# Mutating a minibinder against secondary thiamine-phosphate synthase enzyme

The target is secondary thiamine-phosphate synthase enzyme.

Target sequence: MTVFHKTLGLTSHGGTPSFLDITEQVRAAVAESGIANGIVAVMSPHTTCSIYYDEWVHDEYPDGTDYLQHDLGMVLEKIIPAQQDFPPADGYSYPGIKHFEAVEAWPSAPEYLPGGDRRNLLNADAHLKASVIGSSSTFPVIDGALGFGVTGYIFFVDWDRARERSRKCQLTIIGE

Starting binder: MDFTDEEIIELSNNVAARVAALEAISDPELKRKLRHAFRESRMAQAQGDVSDEQIVAIYRKYLQ

Predicted starting complex, target first:
Amino acid sequence: MTVFHKTLGLTSHGGTPSFLDITEQVRAAVAESGIANGIVAVMSPHTTCSIYYDEWVHDEYPDGTDYLQHDLGMVLEKIIPAQQDFPPADGYSYPGIKHFEAVEAWPSAPEYLPGGDRRNLLNADAHLKASVIGSSSTFPVIDGALGFGVTGYIFFVDWDRARERSRKCQLTIIGE
Amino acid sequence: MDFTDEEIIELSNNVAARVAALEAISDPELKRKLRHAFRESRMAQAQGDVSDEQIVAIYRKYLQ
Repeated sequence: MTVFHKTLGLTSHGGTPSFLDITEQVRAAVAESGIANGIVAVMSPHTTCSIYYDEWVHDEYPDGTDYLQHDLGMVLEKIIPAQQDFPPADGYSYPGIKHFEAVEAWPSAPEYLPGGDRRNLLNADAHLKASVIGSSSTFPVIDGALGFGVTGYIFFVDWDRARERSRKCQLTIIGE
Repeated sequence: MDFTDEEIIELSNNVAARVAALEAISDPELKRKLRHAFRESRMAQAQGDVSDEQIVAIYRKYLQ
């Protein structure tokens, strides 16, 4: 039984949810691991990001977002609308005053609150979308390859659209 | 970025080469085209034996 770890570095673009196809990176990690049969666990260590399995989509908007990922974002927006104002204005309770005060006291506060602006923490919708879709996925490794269909792809989505972010995706491959 | 036929064949056979190419490219449109080429060539290879000439043709369709 061998265990292999790898962390992917990813960049989200901000403005809208960033749907990142990480399939080739996961395939490369499986190949690098030398594991022929087992599992790969793929996880975002960020609570506003998700990992999921989806289809080869042929149609895309000019900005490169494919139609199916756009539709996922659109449907989720209808049921978990973007948080636009301080609680309780949009019906969210989060973030509360204790959260604002805690983040403001962190040595890393300028990273989360550029200009001290509390509006940068209005991301309840991103957390909820990540919770609903899930922040991790597990895939079989079969004969040195990912054990899913030829039209199957792995997406990392950053639901937090406030600004461009550097993100991590953690892989653990275990098997023989 | 222009790929030679030999580079295209390497991409089709080597996942590390595909990742390196995606990392080297800053143009989002070129990245998307390259991903489509990866997807279609993978589909073709899964359906049976496919020649190097056929693989190159798939890539050229997307990259041009």

The structures and binding effects described here, however plausible, are computed rather than measured.

## Trial 1

With Ala16Asp and His36Asn in place, the target is predicted to be engaged better than by the starting design. In the binder's third helix, His36 hydrogen-bonds to target Glu60. Asn36 keeps that bond and also contacts and hydrogen-bonds to target Trp56, plausibly because its amide can both donate and accept. Asp16, in the second helix, only grazes target Ala28. Neither mutation is isolated, and both enter the current lead.

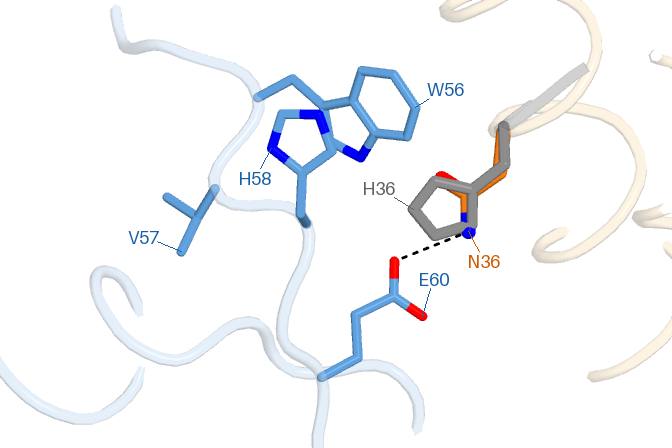
His36Asn near target Trp56 and Glu60, with the old side chain in gray, the new one in orange and target residues in blue. Throughout, dashed lines are the polar contacts of just the one model drawn; the text counts only contacts that most of the models share.

## Trial 2

In the Asn36Arg and Gln54Glu variant, predicted recognition of the target is poorer than with the current lead. Arg36 forms a salt bridge with target Glu60 and bonds to the Val57 backbone, but gives up Trp56. Binder position 54 has no steady contact before or after. The added charge pair may not make up for the lost tryptophan contact, and the lead stands.

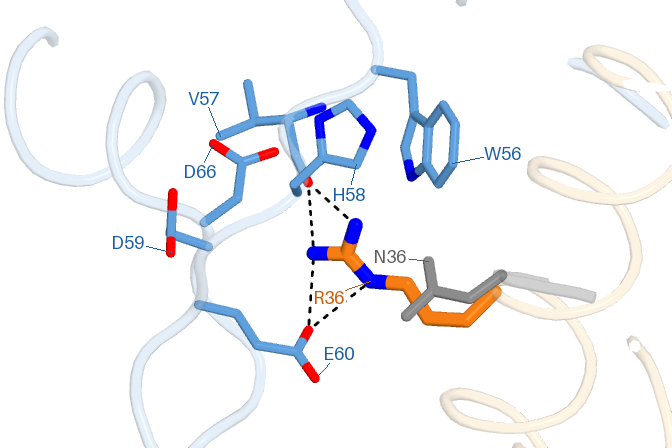
Asn36Arg with target Trp56, Val57 and Glu60.

## Trial 3

The binder bearing Glu6Ala, Glu29Lys, Arg35Leu and Ser41Val is expected to stick to the target better than the current lead. Leu35 rests against target Asp21 as the arginine did, Lys29 brushes target Pro62, and Ala6 and Val41 make no steady contact. Binder Arg42 gains hydrogen bonds to the target backbone at Gly149 and Gly152, which may reflect better seating of the third helix. All four mutations are carried forward, with no way to divide the credit.

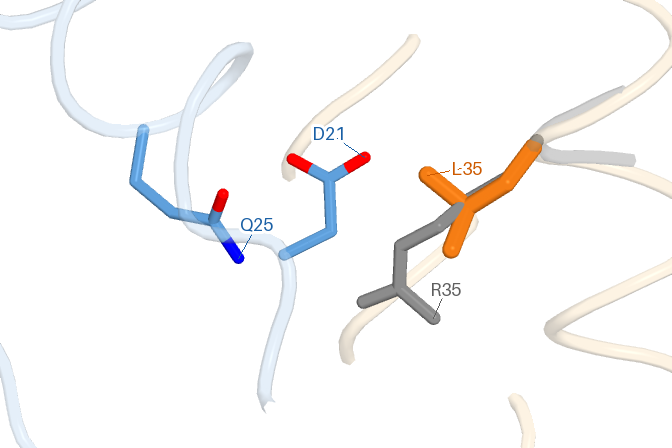
Arg35Leu beside target Asp21 and Gln25.

## Trial 4

With Arg32Glu and Arg39Lys in place, the target is predicted to be engaged far worse than by the current lead, and no reliable pose emerges. In the lead, binder Arg32 meets the target loop at Asp63 and Gly64, while Arg39 pairs with target Asp21 and lies against Trp56 and Tyr153. Glutamate could be repelled by the acidic loop, and lysine lacks the flat guanidinium group that suits aromatic neighbors. Both are dropped.

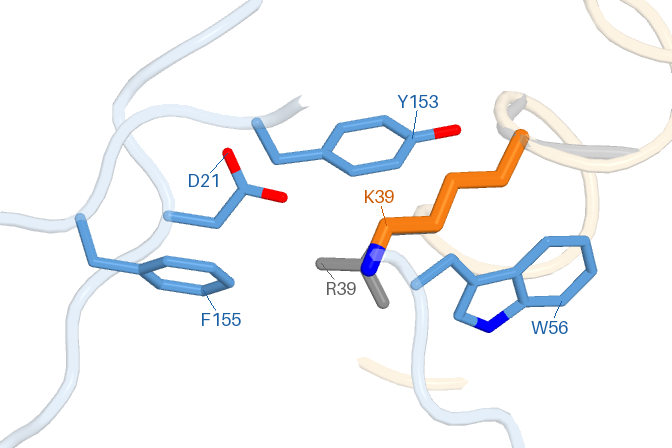
Arg39Lys, overlaid on the earlier design's pose, with target Asp21, Trp56 and Tyr153.

## Trial 5

In the Val19Thr and Arg39Lys variant, predicted recognition is far poorer, again without a dependable placement. Threonine adds a hydroxyl where binder Val19 lies against target Glu24 and Gln25. The recurrence of Lys39 suggests that positive charge alone is not enough there, although Thr19 may contribute. The lead is retained.

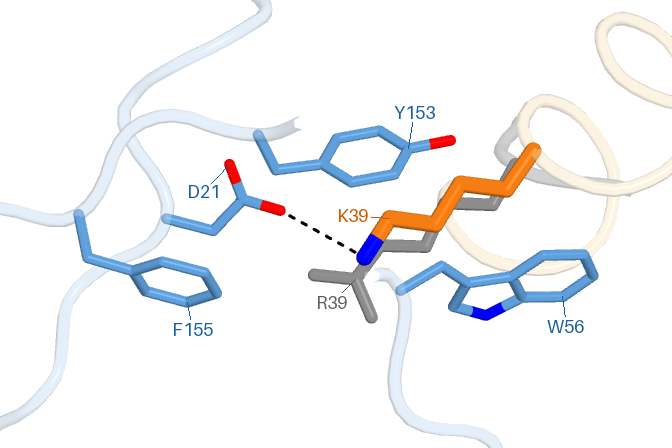
Arg39Lys among target Asp21, Trp56, Tyr153 and Phe155.

## Trial 6

The binder bearing Arg18His and Phe38Met is expected to stick far worse than the current lead, and cannot be placed with confidence. Binder Arg18 and Phe38 both contact target Glu24, the arginine through a salt bridge. Histidine is shorter and mostly neutral, and methionine trades a rigid ring for a flexible chain, so either could loosen this patch. Neither is kept.

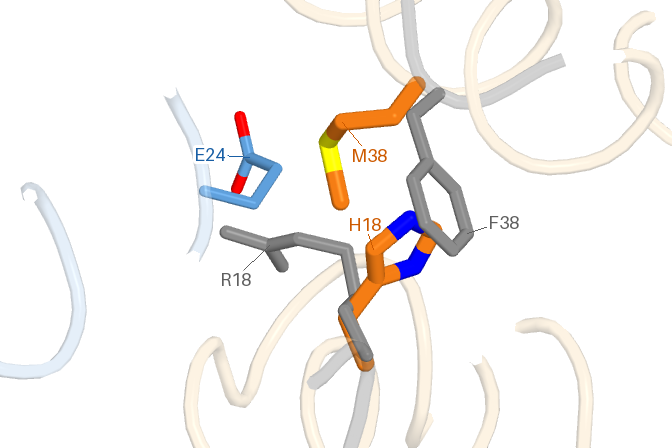
Arg18His and Phe38Met around target Glu24.

## Trial 7

With Val15Ala and Phe38Leu in place, modelled engagement is far weaker than with the current lead. Ala15 still meets target Ala28 but no longer reaches Arg27. Leu38 remains against target Glu24, while binder Asn36 sits less closely on target Trp56. Shrinking both side chains probably leaves the target's helix poorly covered, and the variant is set aside.

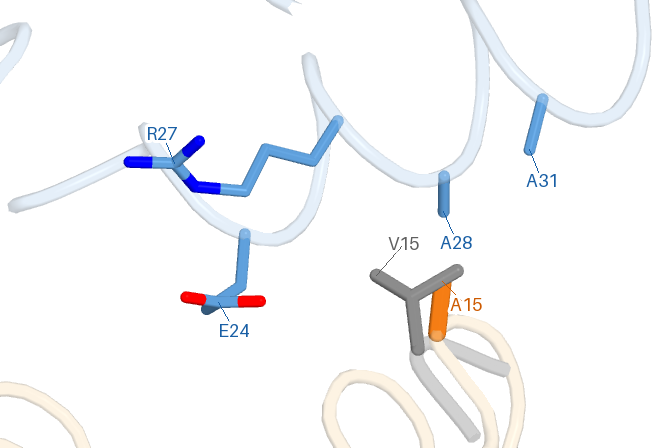
Val15Ala facing target Glu24, Arg27, Ala28 and Ala31.

## Trial 8

In the Leu35Ala and Phe38Leu variant, predicted recognition is poorer than with the current lead. Ala35 loses target Asp21, and Leu38 makes only marginal contact with target Glu24. Reduced bulk is again a likely cause. The milder loss than in trial 7 hints that binder Val15 matters more than Leu35, at least alongside Leu38. The lead is unchanged.

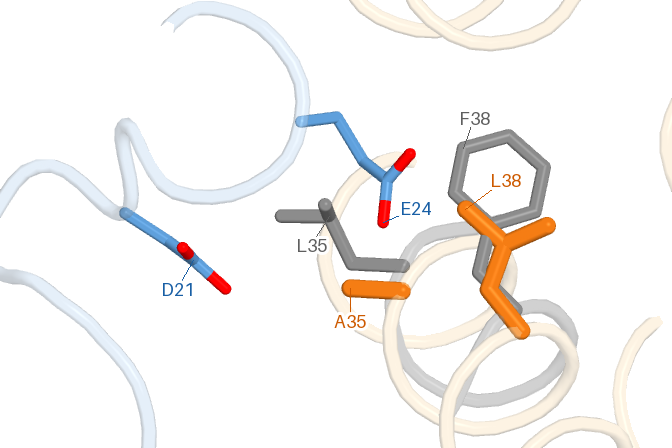
Phe38Leu and Leu35Ala with target Asp21 and Glu24.

## Trial 9

The binder bearing Asn36His and Glu40Pro is expected to stick far worse than the current lead, with no trustworthy pose. Both original residues touch target Trp56. The starting design accommodates His36, so suspicion falls on proline, which lacks the backbone NH needed within a helix and could distort the binder's main contact surface. Both are discarded.

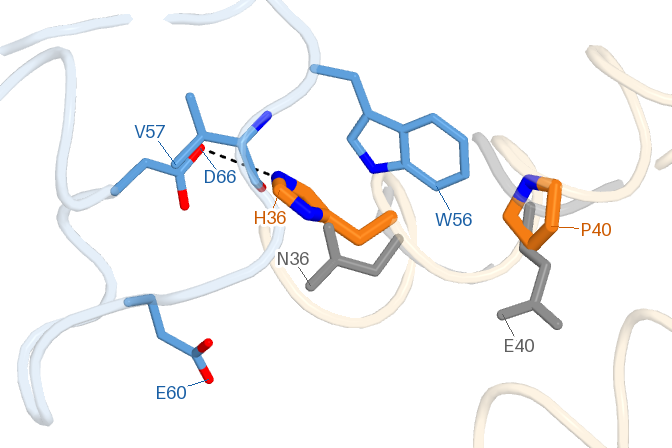
Asn36His and Glu40Pro near target Trp56 and Glu60.

## Trial 10

With Asp16Ser and Arg18Met in place, predicted engagement is far worse, and the binding position becomes uncertain. Binder Asp16 only skims target Ala28, so the likelier cause is Met18, which offers a long side chain but no charge to pair with target Glu24. The lead stays.

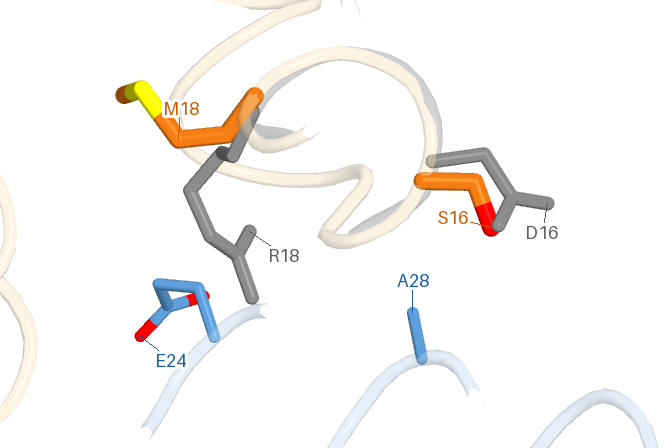
Arg18Met and Asp16Ser, overlaid on the earlier design's pose, with target Glu24 and Ala28.

## Trial 11

In the Val15Ala and Arg39Gln variant, predicted recognition is far poorer than with the current lead. Ala15 here retains target Arg27 and Ala28. Gln39 stays against target Trp56 and Tyr153 and hydrogen-bonds to Tyr153 and the Val150 backbone, but the salt bridge to Asp21 is gone. Binder Leu35 also leaves target Asp21, and Glu40 leaves Trp56. The new hydrogen bonds appear not to offset these losses, and neither mutation is kept.

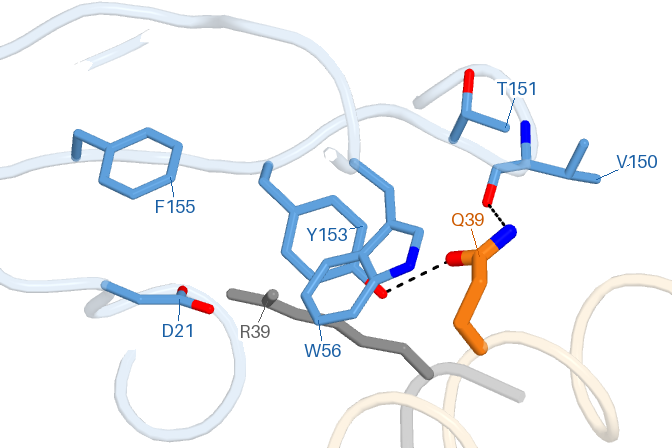
Arg39Gln with target Asp21, Trp56, Val150 and Tyr153.

## Trial 12

The binder bearing Glu23Asn and Gln45Arg is expected to stick to the target better than the current lead. Neither position makes steady target contact before or after, so direct contacts do not explain the gain. Binder Arg42 adds a hydrogen bond to target Tyr153, while Asn36 lies less closely against Trp56. An indirect effect of charge or helix positioning is possible. Both mutations join the lead.

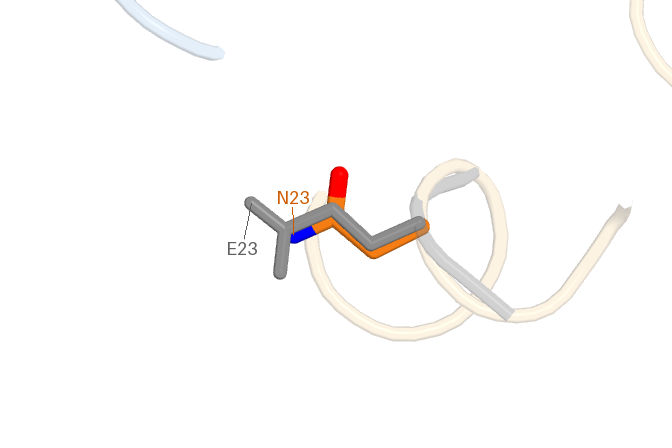
Glu23Asn, with no target residue close enough to be drawn.

## Trial 13

With Arg18Leu and Arg32Lys in place, the target is predicted to be engaged far worse than by the current lead, and no convincing pose is found. Leu18 cannot form a salt bridge with target Glu24. Lys32 keeps the charge that pairs Arg32 with target Glu60, though with less reach. Every replacement of binder Arg18 has accompanied a large loss, always with another mutation present. The lead holds.

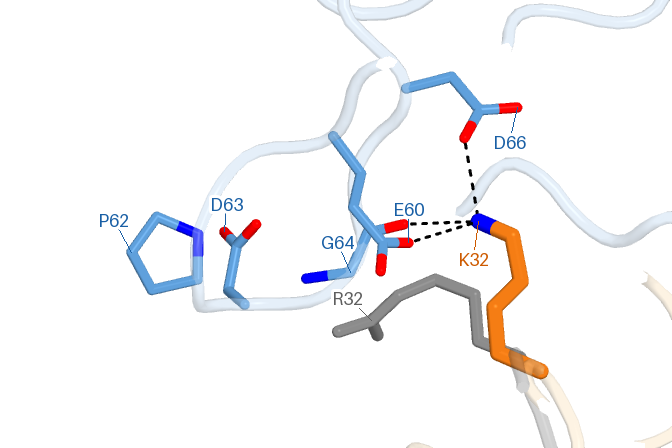
Arg32Lys beside target Glu60, Asp63, Gly64 and Asp66.

## Trial 14

In the Asn13Gln, Asp16Val, Leu30Asp and Leu35Arg variant, predicted recognition is poorer than with the current lead. Arg35 gains a salt bridge and a backbone hydrogen bond with target Asp21, but binder Asn36 loses its bond to target Glu60. The other new residues make no steady contact, although Asp30 might destabilize its own helix. An extra salt bridge does not ensure a better design, and none of the four is adopted.

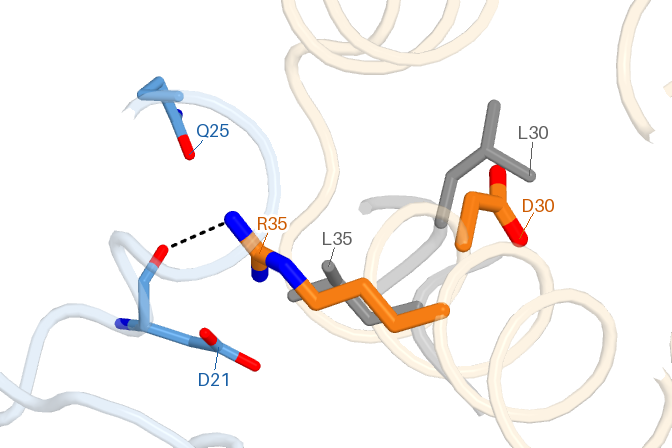
Leu35Arg and Leu30Asp, with target Asp21 and Gln25.

## Trial 15

The binder bearing Phe38Leu, Arg39Thr, Glu40Ser and Ala46Glu is expected to stick far worse than the current lead, and its placement is unreliable. The first three shorten side chains that meet target Glu24, Asp21 and Trp56, while Glu46 puts a charge where alanine meets the nonpolar target Val150. Any of these could contribute, and all are dropped.

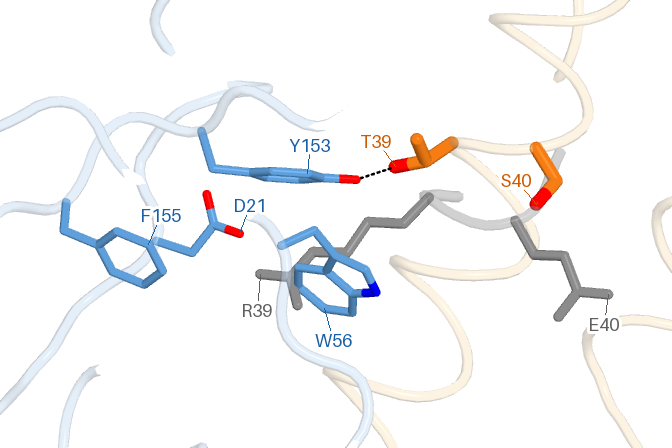
Arg39Thr and Glu40Ser near target Asp21, Trp56 and Tyr153.

## Trial 16

With Asp16Lys and Asn36Arg in place, modelled engagement is weaker than with the current lead. Lys16 makes no steady contact. Arg36 forms salt bridges with target Glu60 and Asp66 but loses the hydrogen bond to Trp56, and binder Arg42 releases the target Gly152 backbone. As in trial 2, the compact amide seems the better fit, so the lead remains.

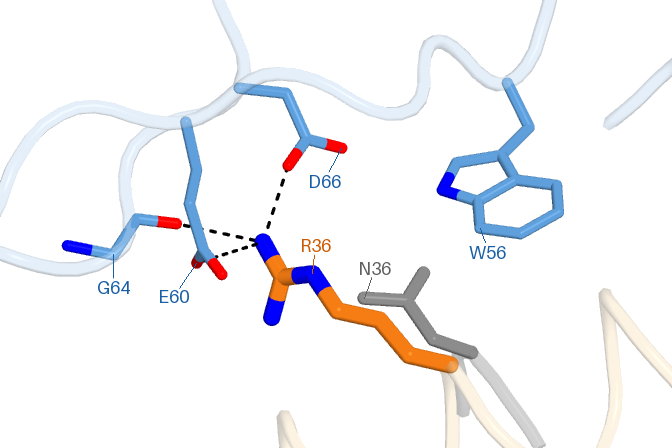
Asn36Arg with target Trp56, Glu60 and Asp66.

## Trial 17

In the Val15Phe, Arg32Ile, Leu35Phe and Glu40Tyr variant, predicted recognition is far poorer, and no credible pose results. Ile32 removes the charge facing target Glu60. The aromatic rings may crowd the places where smaller side chains meet target Ala28, Asp21 and Trp56. The effects cannot be separated, and the variant is not carried forward.

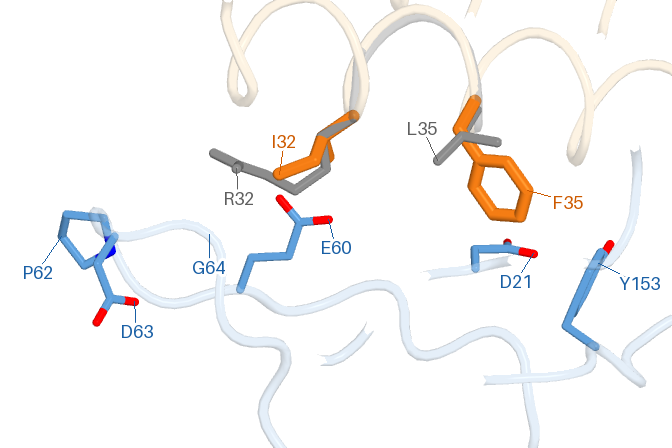
Arg32Ile and Leu35Phe, overlaid on the earlier design's pose, with target Asp21, Glu60 and Gly64.

## Trial 18

The binder bearing Asn36Ser and Glu40Gln is expected to stick worse than the current lead. Gln40 preserves the contact with target Trp56, but Ser36 only grazes that residue and hydrogen-bonds to neither it nor Glu60. Binder Arg32 gains a salt bridge with target Asp66, while Arg42 loses its bond to Tyr153. Serine is probably too short to span the site, and the lead is kept.

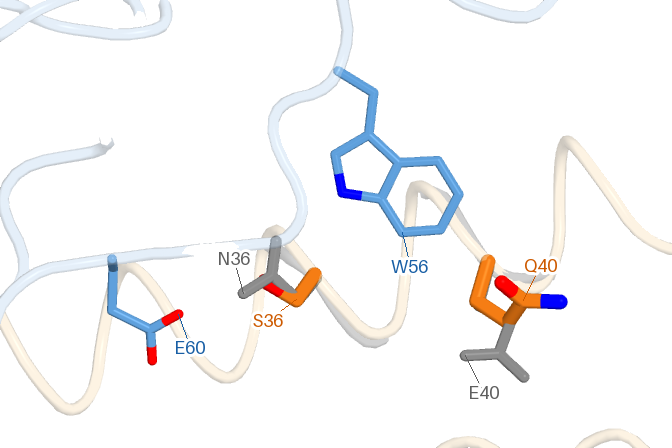
Asn36Ser and Glu40Gln beside target Trp56 and Glu60.

## Trial 19

With Lys29Gln, Arg39His, Glu40Lys and Ala46Met in place, predicted engagement is far worse than with the current lead, and the pose shifts. Gln29 settles against target Pro62, and Met46 stays on Val150. His39 contacts target Trp56, Thr151 and Tyr153 but forms no salt bridge with Asp21, and Lys40 leaves Trp56. Binder Asn36 and Arg42 also lose bonds to target Glu60 and Gly152, respectively. Aromatic contacts at position 39 again seem insufficient without the charge pair, and the mutations are rejected.

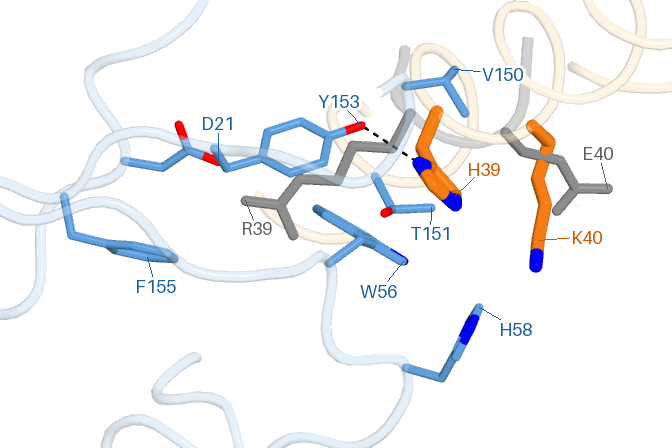
Arg39His and Glu40Lys with target Asp21, Trp56, His58 and Tyr153.

## The final design

The best design is that of trial 12, which carries Glu6Ala, Ala16Asp, Glu23Asn, Glu29Lys, Arg35Leu, His36Asn, Ser41Val and Gln45Arg. It is predicted to bind far better than the starting design, and its interface is modelled with confidence.

Final binder: MDFTDAEIIELSNNVDARVAALNAISDPKLKRKLLNAFREVRMARAQGDVSDEQIVAIYRKYLQ

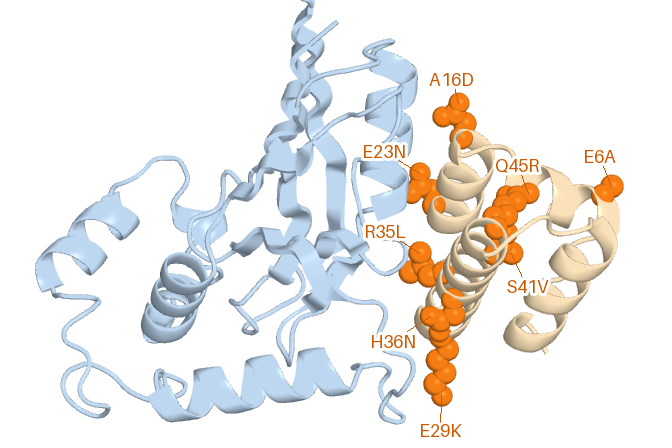
The final complex, with the target in pale blue, the binder in pale orange and side chains that differ from the start as orange spheres.

## What the predictions favor

The predictions favor binder arginines facing the target's acidic residues: Arg18 at Glu24, Arg32 at Glu60, and Arg39 at Asp21, where it also lies against Trp56 and Tyr153. Every variant replacing one of these fares far worse, even with lysine, although no replacement is tested alone. Binder Arg42, never mutated, bonds to target Tyr153 and the backbone of Gly149, Val150 and Gly152 despite the nearby like charge of Arg27.

At binder position 36, the favored residue is asparagine, which links target Trp56 and Glu60, with Glu40 also resting on Trp56. Nonpolar side chains complete the surface: binder Val15, Val19, Leu22 and Phe38 against the target helix from Glu24 to Ala28, Leu35 against Asp21, and Met43 and Ala46 against Val150.

The predictions disfavor shrinking binder Val15 or Phe38, adding several aromatic rings at once, placing proline in the third helix, and trading the Asn36 hydrogen bond to target Trp56 for extra salt bridges.